# Reshaping a nanobody interface on endoribonuclease YbeY

The surface of endoribonuclease YbeY covered by this nanobody spanned the target's N-terminal strand, one face of a helix, and a neighboring patch of strands and loops. It combined exposed hydrophobic side chains with scattered charges. All structures and changes in binding described here came from computation, not experiment.

Target sequence: MNQVIDLQQKIQFDIAAICSYADSLSDAIAEAAGKTFSVAFISNERMKQLNSTFRGKDAATDVLSFPFEAQPFEPESDEIGDIVISAEQAQKQAAENGLSLEGEIKQLILHGVLHLCGYDHETDDGEMNARELELRDELGI

Starting nanobody: DVQLQASGGGSVQAGGSLRLSCVASQNISRLSALGWYRQVPGSQRERVALIFIGDTNYAGSVEGRFTISRDNAKNSIYLQMNNLKPEDSAVYYCRAGLGRVYWGQGTQVTVSS

Co-folded model of the target and the binder:
């Protein structure tokens, strides 16, 4: 079961629907089969802090992905990492993209999961974009 | 490299209390996520409590009974567990960081009815 954690209080959305969607991704995405991930929803303020710390940018962004790297002394784990989403940025982008907030969140989670699975659209030859579009079609998002 | 040492587990009767401690080998004040997780054999490791920057979150099964806290001067994370139930029996792990994630070695909590 994938964990979804809401750590902000400004933006309302159906957390139960997002939990169900996150679990469906483990079945739909071959690269994530048998693996787990977490999704945390935070404020723009917290996202600015993370984005500054990890990417050196003084701004909020919509999603950050943190692939898990096991330490030598840790138990074996099926966890692949953590996804952190700014709920406020997702709301803004949903409006700009003509999507519902829930629809935008689902797309951001899918994008984050592909990053946890090792895709990197900044250094690839389009493989991530192609895979993302294929999965969005299969998932109806 | 940050190394985490968890302690404070043990056996207790239902309704009892335990306090878990997790001491880091290095300064944890800049780590964005600090938490406690637990695992029963054959199951996935589950989040129990999390400090994320300035926010806390608890699994529904422990809310109101468990309290996570930190002491930056001691590089320590704590889990106060009250009103323990047999379902709380598990190996408990502390976790720190985002991006580069560090796990403590587990400490066993056993709650007998």
């Amino acid at each position: 079961m994938n964990q979804v954690i809401d750590l902000q209080q400004k933006i309302q959305f159906d957390i139960a629907a997002i939990c169900s969607y996150a679990d469906s991704l483990s079945d739909a995405i071959a690269e994530a089969a048998g693996k787990t991930f977490s999704v945390a929803f935070i404020s723009n303020e917290r996202m600015k802090q993370l984005n500054s710390t990890f990417r050196g940018k003084d701004a909020a962004t919509d999603v950050l992905s943190f692939p898990f790297e096991a330490q030598p002394f840790e138990p074996e784990s099926d966890e692949i990492g953590d996804i952190v989403i700014s709920a406020e940025q997702a709301q803004k982008q949903a409006a700009e993209n003509g999507l519902s907030l829930e629809g935008e969140i689902k797309q951001l989670i899918l994008h984050g999961v592909l990053h946890l699975c090792g895709y990197d659209h900044e250094t690839d030859d389009g493989e991530m974009n192609a895979r993302e579009l294929e999965l969005r079609d299969e998932l109806g998002i | 490299d940050v190394q985490l040492q968890a302690s404070g587990g043990g056996s207790v009767q239902a309704g009892g209390s335990l306090r878990l401690s997790c001491v880091a080998s290095q300064n944890i004040s800049r780590l964005s996520a600090l938490g406690w997780y637990r695992q029963v054999p054959g199951s996935q490791r589950e989040r129990v409590a999390l400090i994320f920057i300035g926010d806390t979150n608890y699994a529904g099964s422990v809310e109101g009974r468990f309290t996570i806290s930190r002491d930056n001067a001691k590089n320590s994370i704590y889990l106060q567990m009250n009103n323990l139930k047999p379902e709380d029996s598990a190996v408990y792990y502390c976790r720190a960081g985002l991006g580069r994630v560090y796990w403590g070695q587990g400490t066993q909590v056993t709650v007998s009815s």

Residues are numbered sequentially along each chain, without an antibody numbering scheme. Each trial made substitutions in the incumbent, the best design up to that point, and was compared with it.

## The charged contacts and their neighbors

In trial 1, under G99I and R100Y, the predicted affinity moved downward. In CDR3, Gly99 had grazed target Phe66 and Pro67, while Arg100 had formed a salt bridge with target Glu69. The variant had no reliable pose, so its contacts were unknown. Either stiffening the loop or removing the charge could have been responsible.

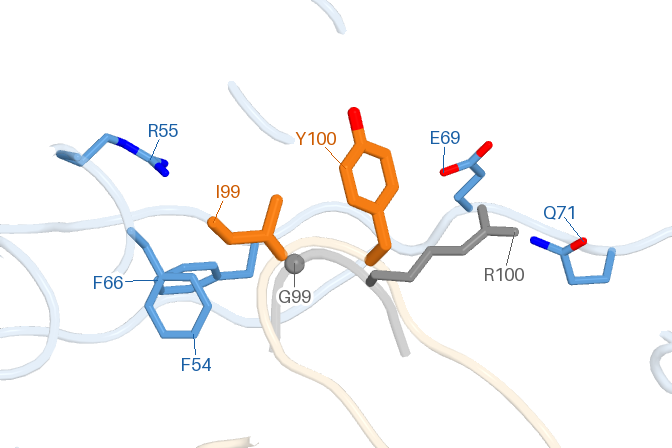
G99I and R100Y near target Phe66, Glu69 and Gln71, with old side chains gray, new ones orange and target residues blue. Dashes in these pictures mark polar contacts in a single prediction; only those that persist from model to model count as bonds in the text.

Relative to the incumbent, D55E in trial 2 made the modelled interaction weaker. Asp55, in CDR2, had paired with Arg46 on the target helix, and the variant could not be placed with confidence. Glutamate keeps the charge but adds a methylene, which suggested that charge alone was not enough here.

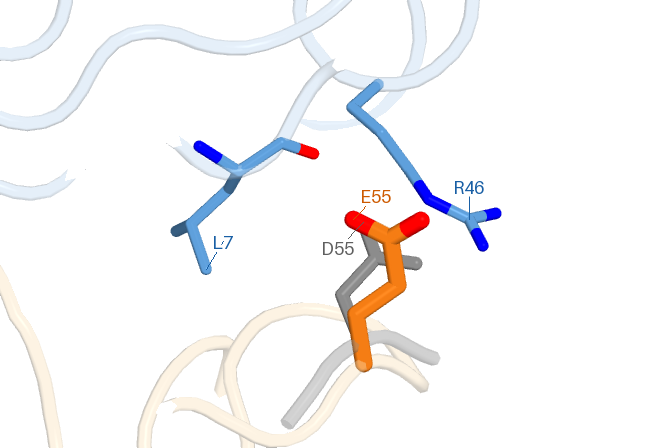
D55E laid onto the earlier design's pose, beside target Leu7 and Arg46.

In trial 3, S32M with Y102S seemed unfavorable to predicted binding. Ser32 of CDR1 had brushed target Leu50 and Phe54, and Tyr102 of CDR3 had rested against target Gln71. With no trustworthy pose, the added bulk at one site could not be separated from the lost ring at the other.

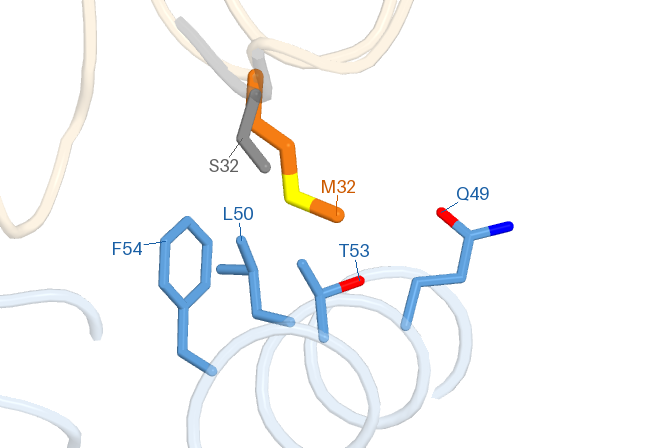
S32M beside target Gln49, Leu50, Thr53 and Phe54.

I53D and D55E, both in CDR2, disfavored computed binding in trial 4 and left the pose uncertain. Ile53 had lain against target Arg46 and Leu50, and a carboxylate would be a poor partner for that leucine. However, D55E had already been unfavorable alone, so the cost of I53D was unresolved.

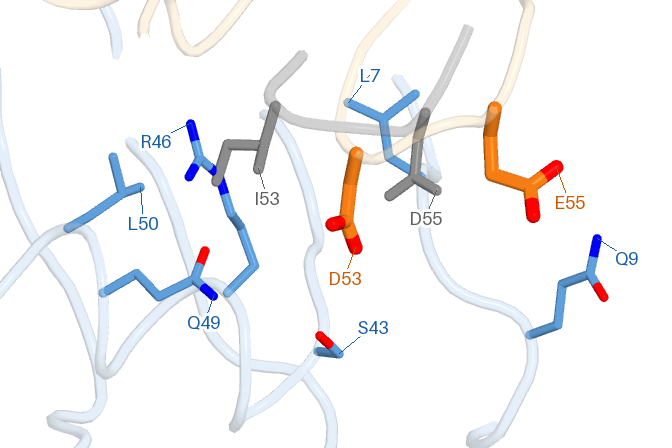
I53D and D55E near target Leu7, Arg46, Gln49 and Leu50.

Under D55G and G99D in trial 5, the expected affinity fell. Binder position 55 lost the carboxylate that had paired with target Arg46, while position 99 acquired one near target Phe66. Either change could plausibly have hurt, but no dependable pose emerged to distinguish them.

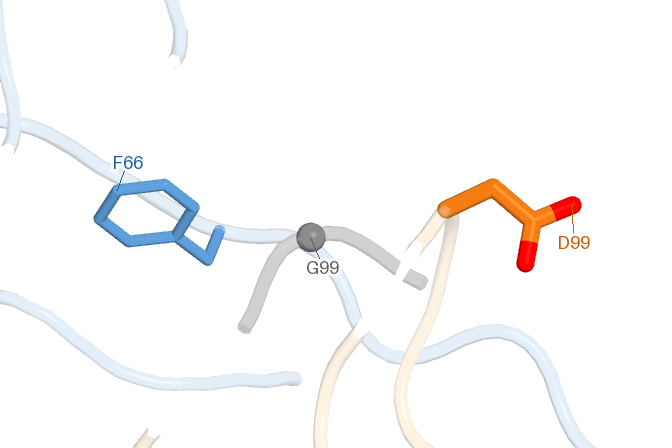
G99D laid onto the earlier design's pose, next to target Phe66.

Trial 6 introduced G99N and R100S, which weakened the predicted interaction. Serine could not reproduce the salt bridge from Arg100 to target Glu69, and asparagine added a side chain where glycine had only skimmed the target. The binding geometry was again unresolved.

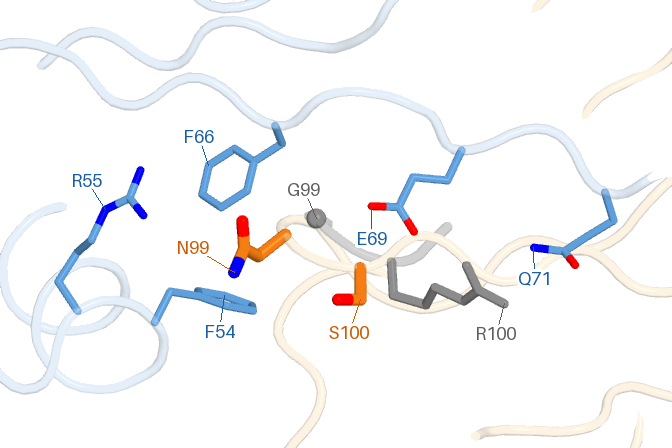
G99N and R100S near target Phe66, Glu69 and Gln71.

## The hydrophobic center and CDR1

D55S with L98F, in trial 7, appeared unfavorable to modelled binding and gave no convincing pose. Leu98 of CDR3 had nestled among target Leu50, Phe54, Phe66 and Asp82, where a rigid ring might have fitted badly. Serine at binder position 55 also removed the charge facing target Arg46, an equally possible cause.

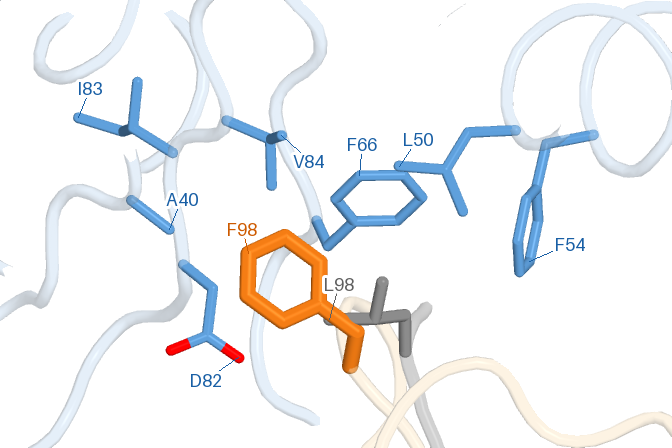
L98F laid onto the earlier design's pose, among target Leu50, Phe54, Phe66, Asp82 and Val84.

In trial 8, L31N and F52Y disfavored predicted binding. Leu31 of CDR1 had made no lasting contact, whereas Phe52 of CDR2 had sat against target Leu7, Ile42, Leu50 and Val84. A hydroxyl might have been costly in such nonpolar surroundings, though the paired substitutions and uncertain pose left this unproven.

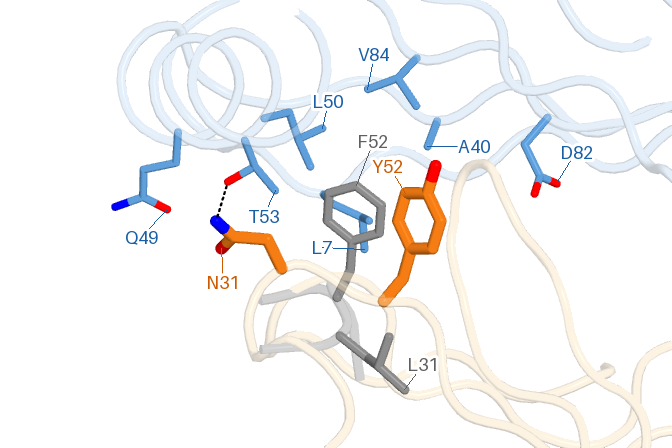
F52Y and L31N, with target Leu7, Leu50, Asp82 and Val84 among the residues drawn.

Under S32N and T56I in trial 9, the computed affinity rose. Asn32 packed against target Leu50, which serine had only brushed, and binder Ile53 gained contact with target Gln49. Ile56 in CDR2, like the threonine before it, scarcely reached target Leu7. A closer fit along the helix may have helped, although neither substitution was tested alone. Both were carried forward.

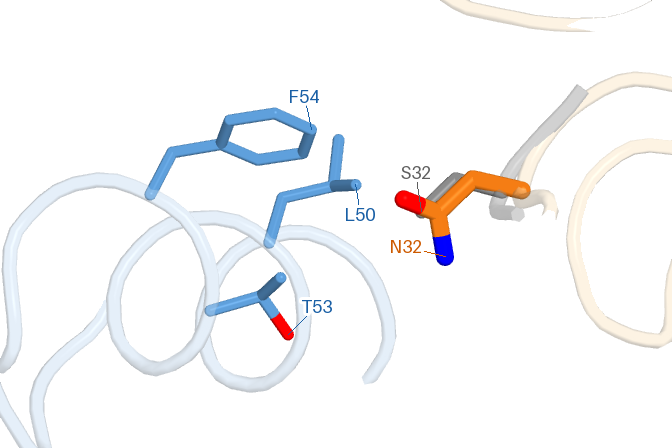
S32N beside target Leu50, Thr53 and Phe54.

Relative to this new incumbent, F52L in trial 10 made the predicted interaction much stronger. Leucine kept the contact with target Leu7 but gave up those the ring had made with Ile42, Leu50 and Val84. Meanwhile, binder Asp55 gained packing against target Arg46. A smaller side chain may have let CDR2 settle more comfortably, a reminder that more contacts need not mean a better fit. F52L was retained.

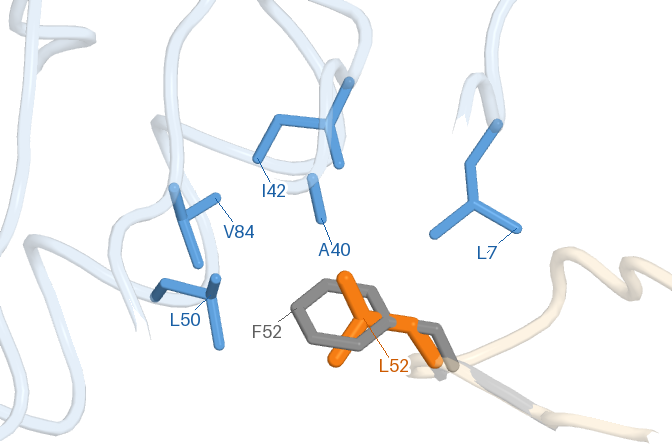
F52L among target Leu7, Ala40, Ile42, Leu50 and Val84.

In trial 11, L31I and A33M seemed favorable to modelled binding. Neither CDR1 position touched the target consistently, before or after, but binder Leu52 now reached target Ile42. The effect was presumably indirect, perhaps through packing within the nanobody. Both substitutions joined the incumbent.

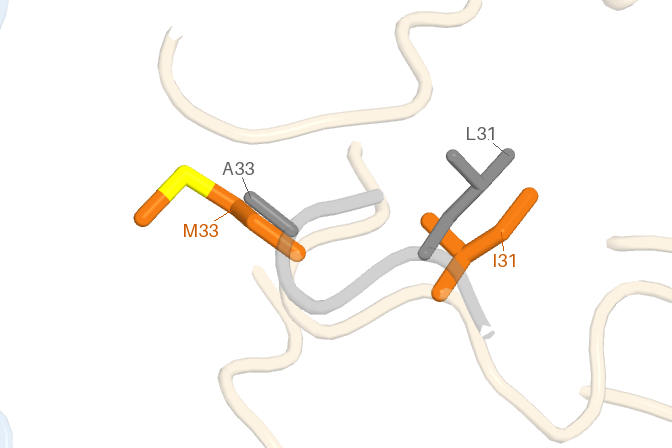
L31I and A33M, with no target residue close enough to be drawn.

## CDR2 and CDR3 across the strands and helix

I53L with R95I strongly disfavored predicted binding in trial 12. Ile53 had covered target Arg46, Gln49 and Leu50, and Arg95 of CDR3 had formed a salt bridge with target Asp82. Losing that charge pair was a plausible cause, but the altered branching at position 53 could also have mattered, and no credible pose was found.

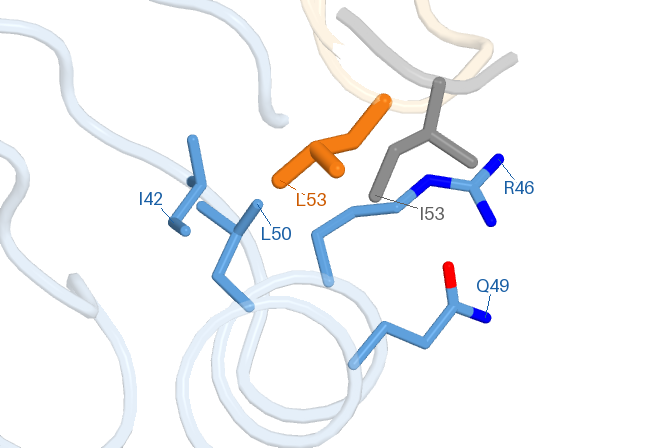
I53L laid onto the earlier design's pose, near target Ile42, Arg46, Gln49 and Leu50.

Under D55E and V101F in trial 13, the expected affinity dropped sharply. Glu55 kept the salt bridge to target Arg46 but lost aspartate's contact with target Leu7. Phe101 in CDR3 still met target Phe68, as valine had, and also reached Glu79. Binder Ile53 and Gly99 gained backbone hydrogen bonds to target Arg46 and Asp82, respectively, and binder Leu98 reached target Val84.

Against these gains, binder Arg47 and Asn57 lost backbone-mediated hydrogen bonds to target Gln3 and Asp6, and binder Leu52 left target Ile42. The nanobody may have shifted at the expense of its hold on the N-terminal strand.

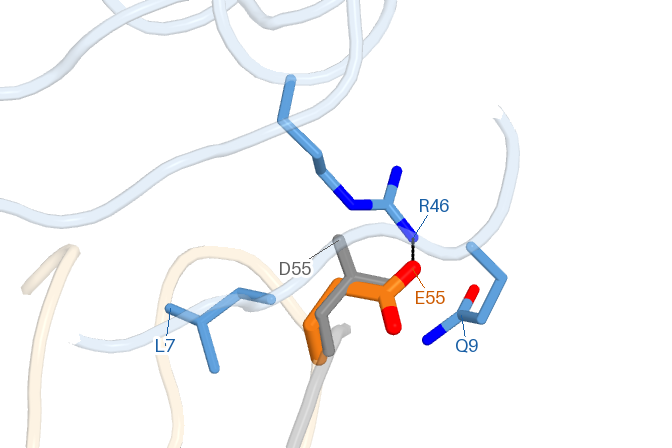
D55E beside target Leu7, Gln9 and Arg46.

In trial 14, N57R and G99L made the computed interaction much weaker, with no reliable pose. Asn57 of CDR2 had lain against target Ile5 and Leu7 while hydrogen bonding to the backbone of Asp6. Gly99 had skimmed the target from Phe66 to Glu69. Both sites may have lacked room for these larger side chains.

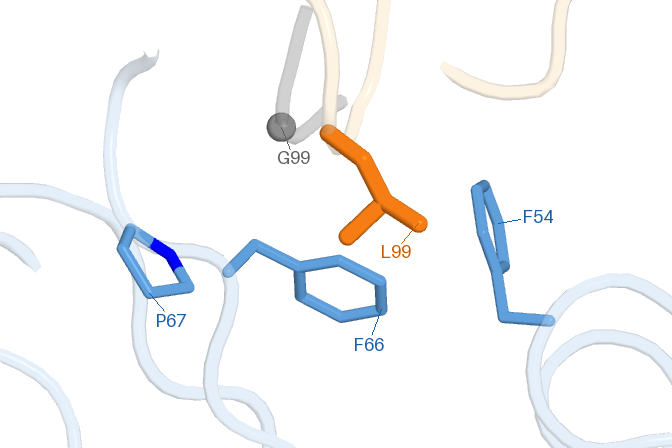
G99L laid onto the earlier design's pose, near target Phe54, Phe66 and Pro67.

N57F with L98I appeared unfavorable to predicted binding in trial 15. Phe57 preserved the packing on target Ile5 and Leu7 but lost the hydrogen bond to Asp6. Ile98 kept target Phe54 and Phe66 but no longer reached Leu50 or Asp82, and binder Leu52 lost target Ile42. New polar contacts, from binder Arg47 to target Ser38 and Asp82 and from the binder Val101 backbone to target Gln71, apparently did not compensate.

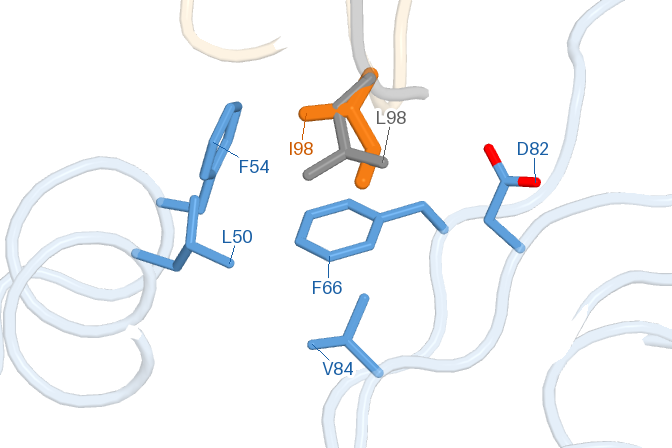
L98I among target Leu50, Phe54, Phe66, Asp82 and Val84.

In trial 16, N32R and V101P strongly disfavored modelled binding. Arg32 stayed against target Leu50 and added a hydrogen bond to Thr53, while Pro101 maintained the contact with target Phe68. Binder Leu52 again lost target Ile42, but the contacts hardly explained so large a decline. Proline may have constrained CDR3, or arginine may have crowded the helix.

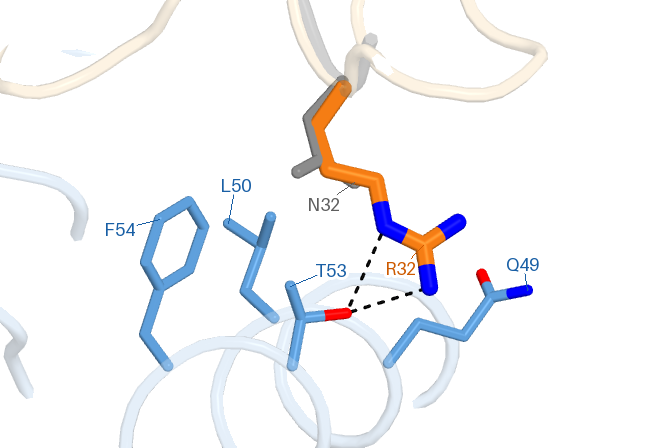
N32R beside target Gln49, Leu50, Thr53 and Phe54.

## The complete interface

The best design was the incumbent from trial 11, carrying L31I, S32N, A33M, F52L and T56I. It had a confidently modelled interface and was predicted to bind far better than the starting nanobody.

Final nanobody: DVQLQASGGGSVQAGGSLRLSCVASQNISRINMLGWYRQVPGSQRERVALILIGDINYAGSVEGRFTISRDNAKNSIYLQMNNLKPEDSAVYYCRAGLGRVYWGQGTQVTVSS

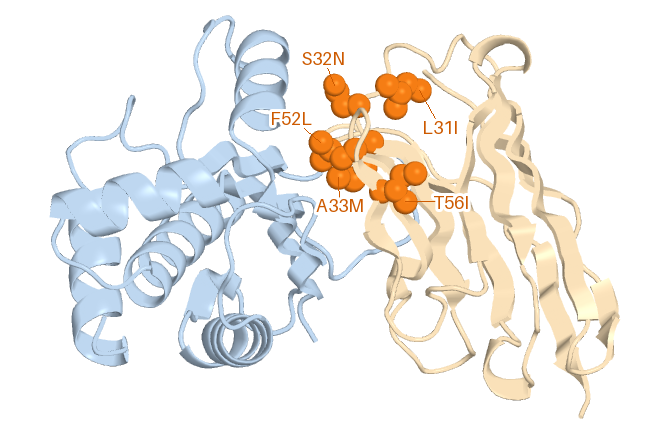
The whole final complex, with the target pale blue, the binder pale orange and the side chains that differ from the start as orange spheres.

The predictions favored a binder that held the target's N-terminal strand with both hydrogen bonds and packing. Framework Gln44, Arg45 and Arg47 bonded to target Met1 and Gln3, binder Arg47 and Leu50 covered target Ile5, and the compact amide of binder Asn57 reached the backbone of target Asp6.

At the center, they favored moderately sized aliphatic side chains on the binder: Leu52 against target Leu7 and Ile42, Ile53 along the helix, Leu98 among target Leu50, Phe54 and Phe66, and Val101 on target Phe68. Binder Asn32 bordered the helix, while Asp55 and Arg95 supplied opposite charges for target Arg46 and Asp82.

The clearest things to avoid, as predicted from single substitutions, were a bulky ring at binder position 52 and a longer acid at position 55. Replacing binder Asn57, Arg95, Leu98, Gly99, Arg100 or Val101 also accompanied weaker predicted binding, but only in pairs of substitutions, so those preferences remained tentative.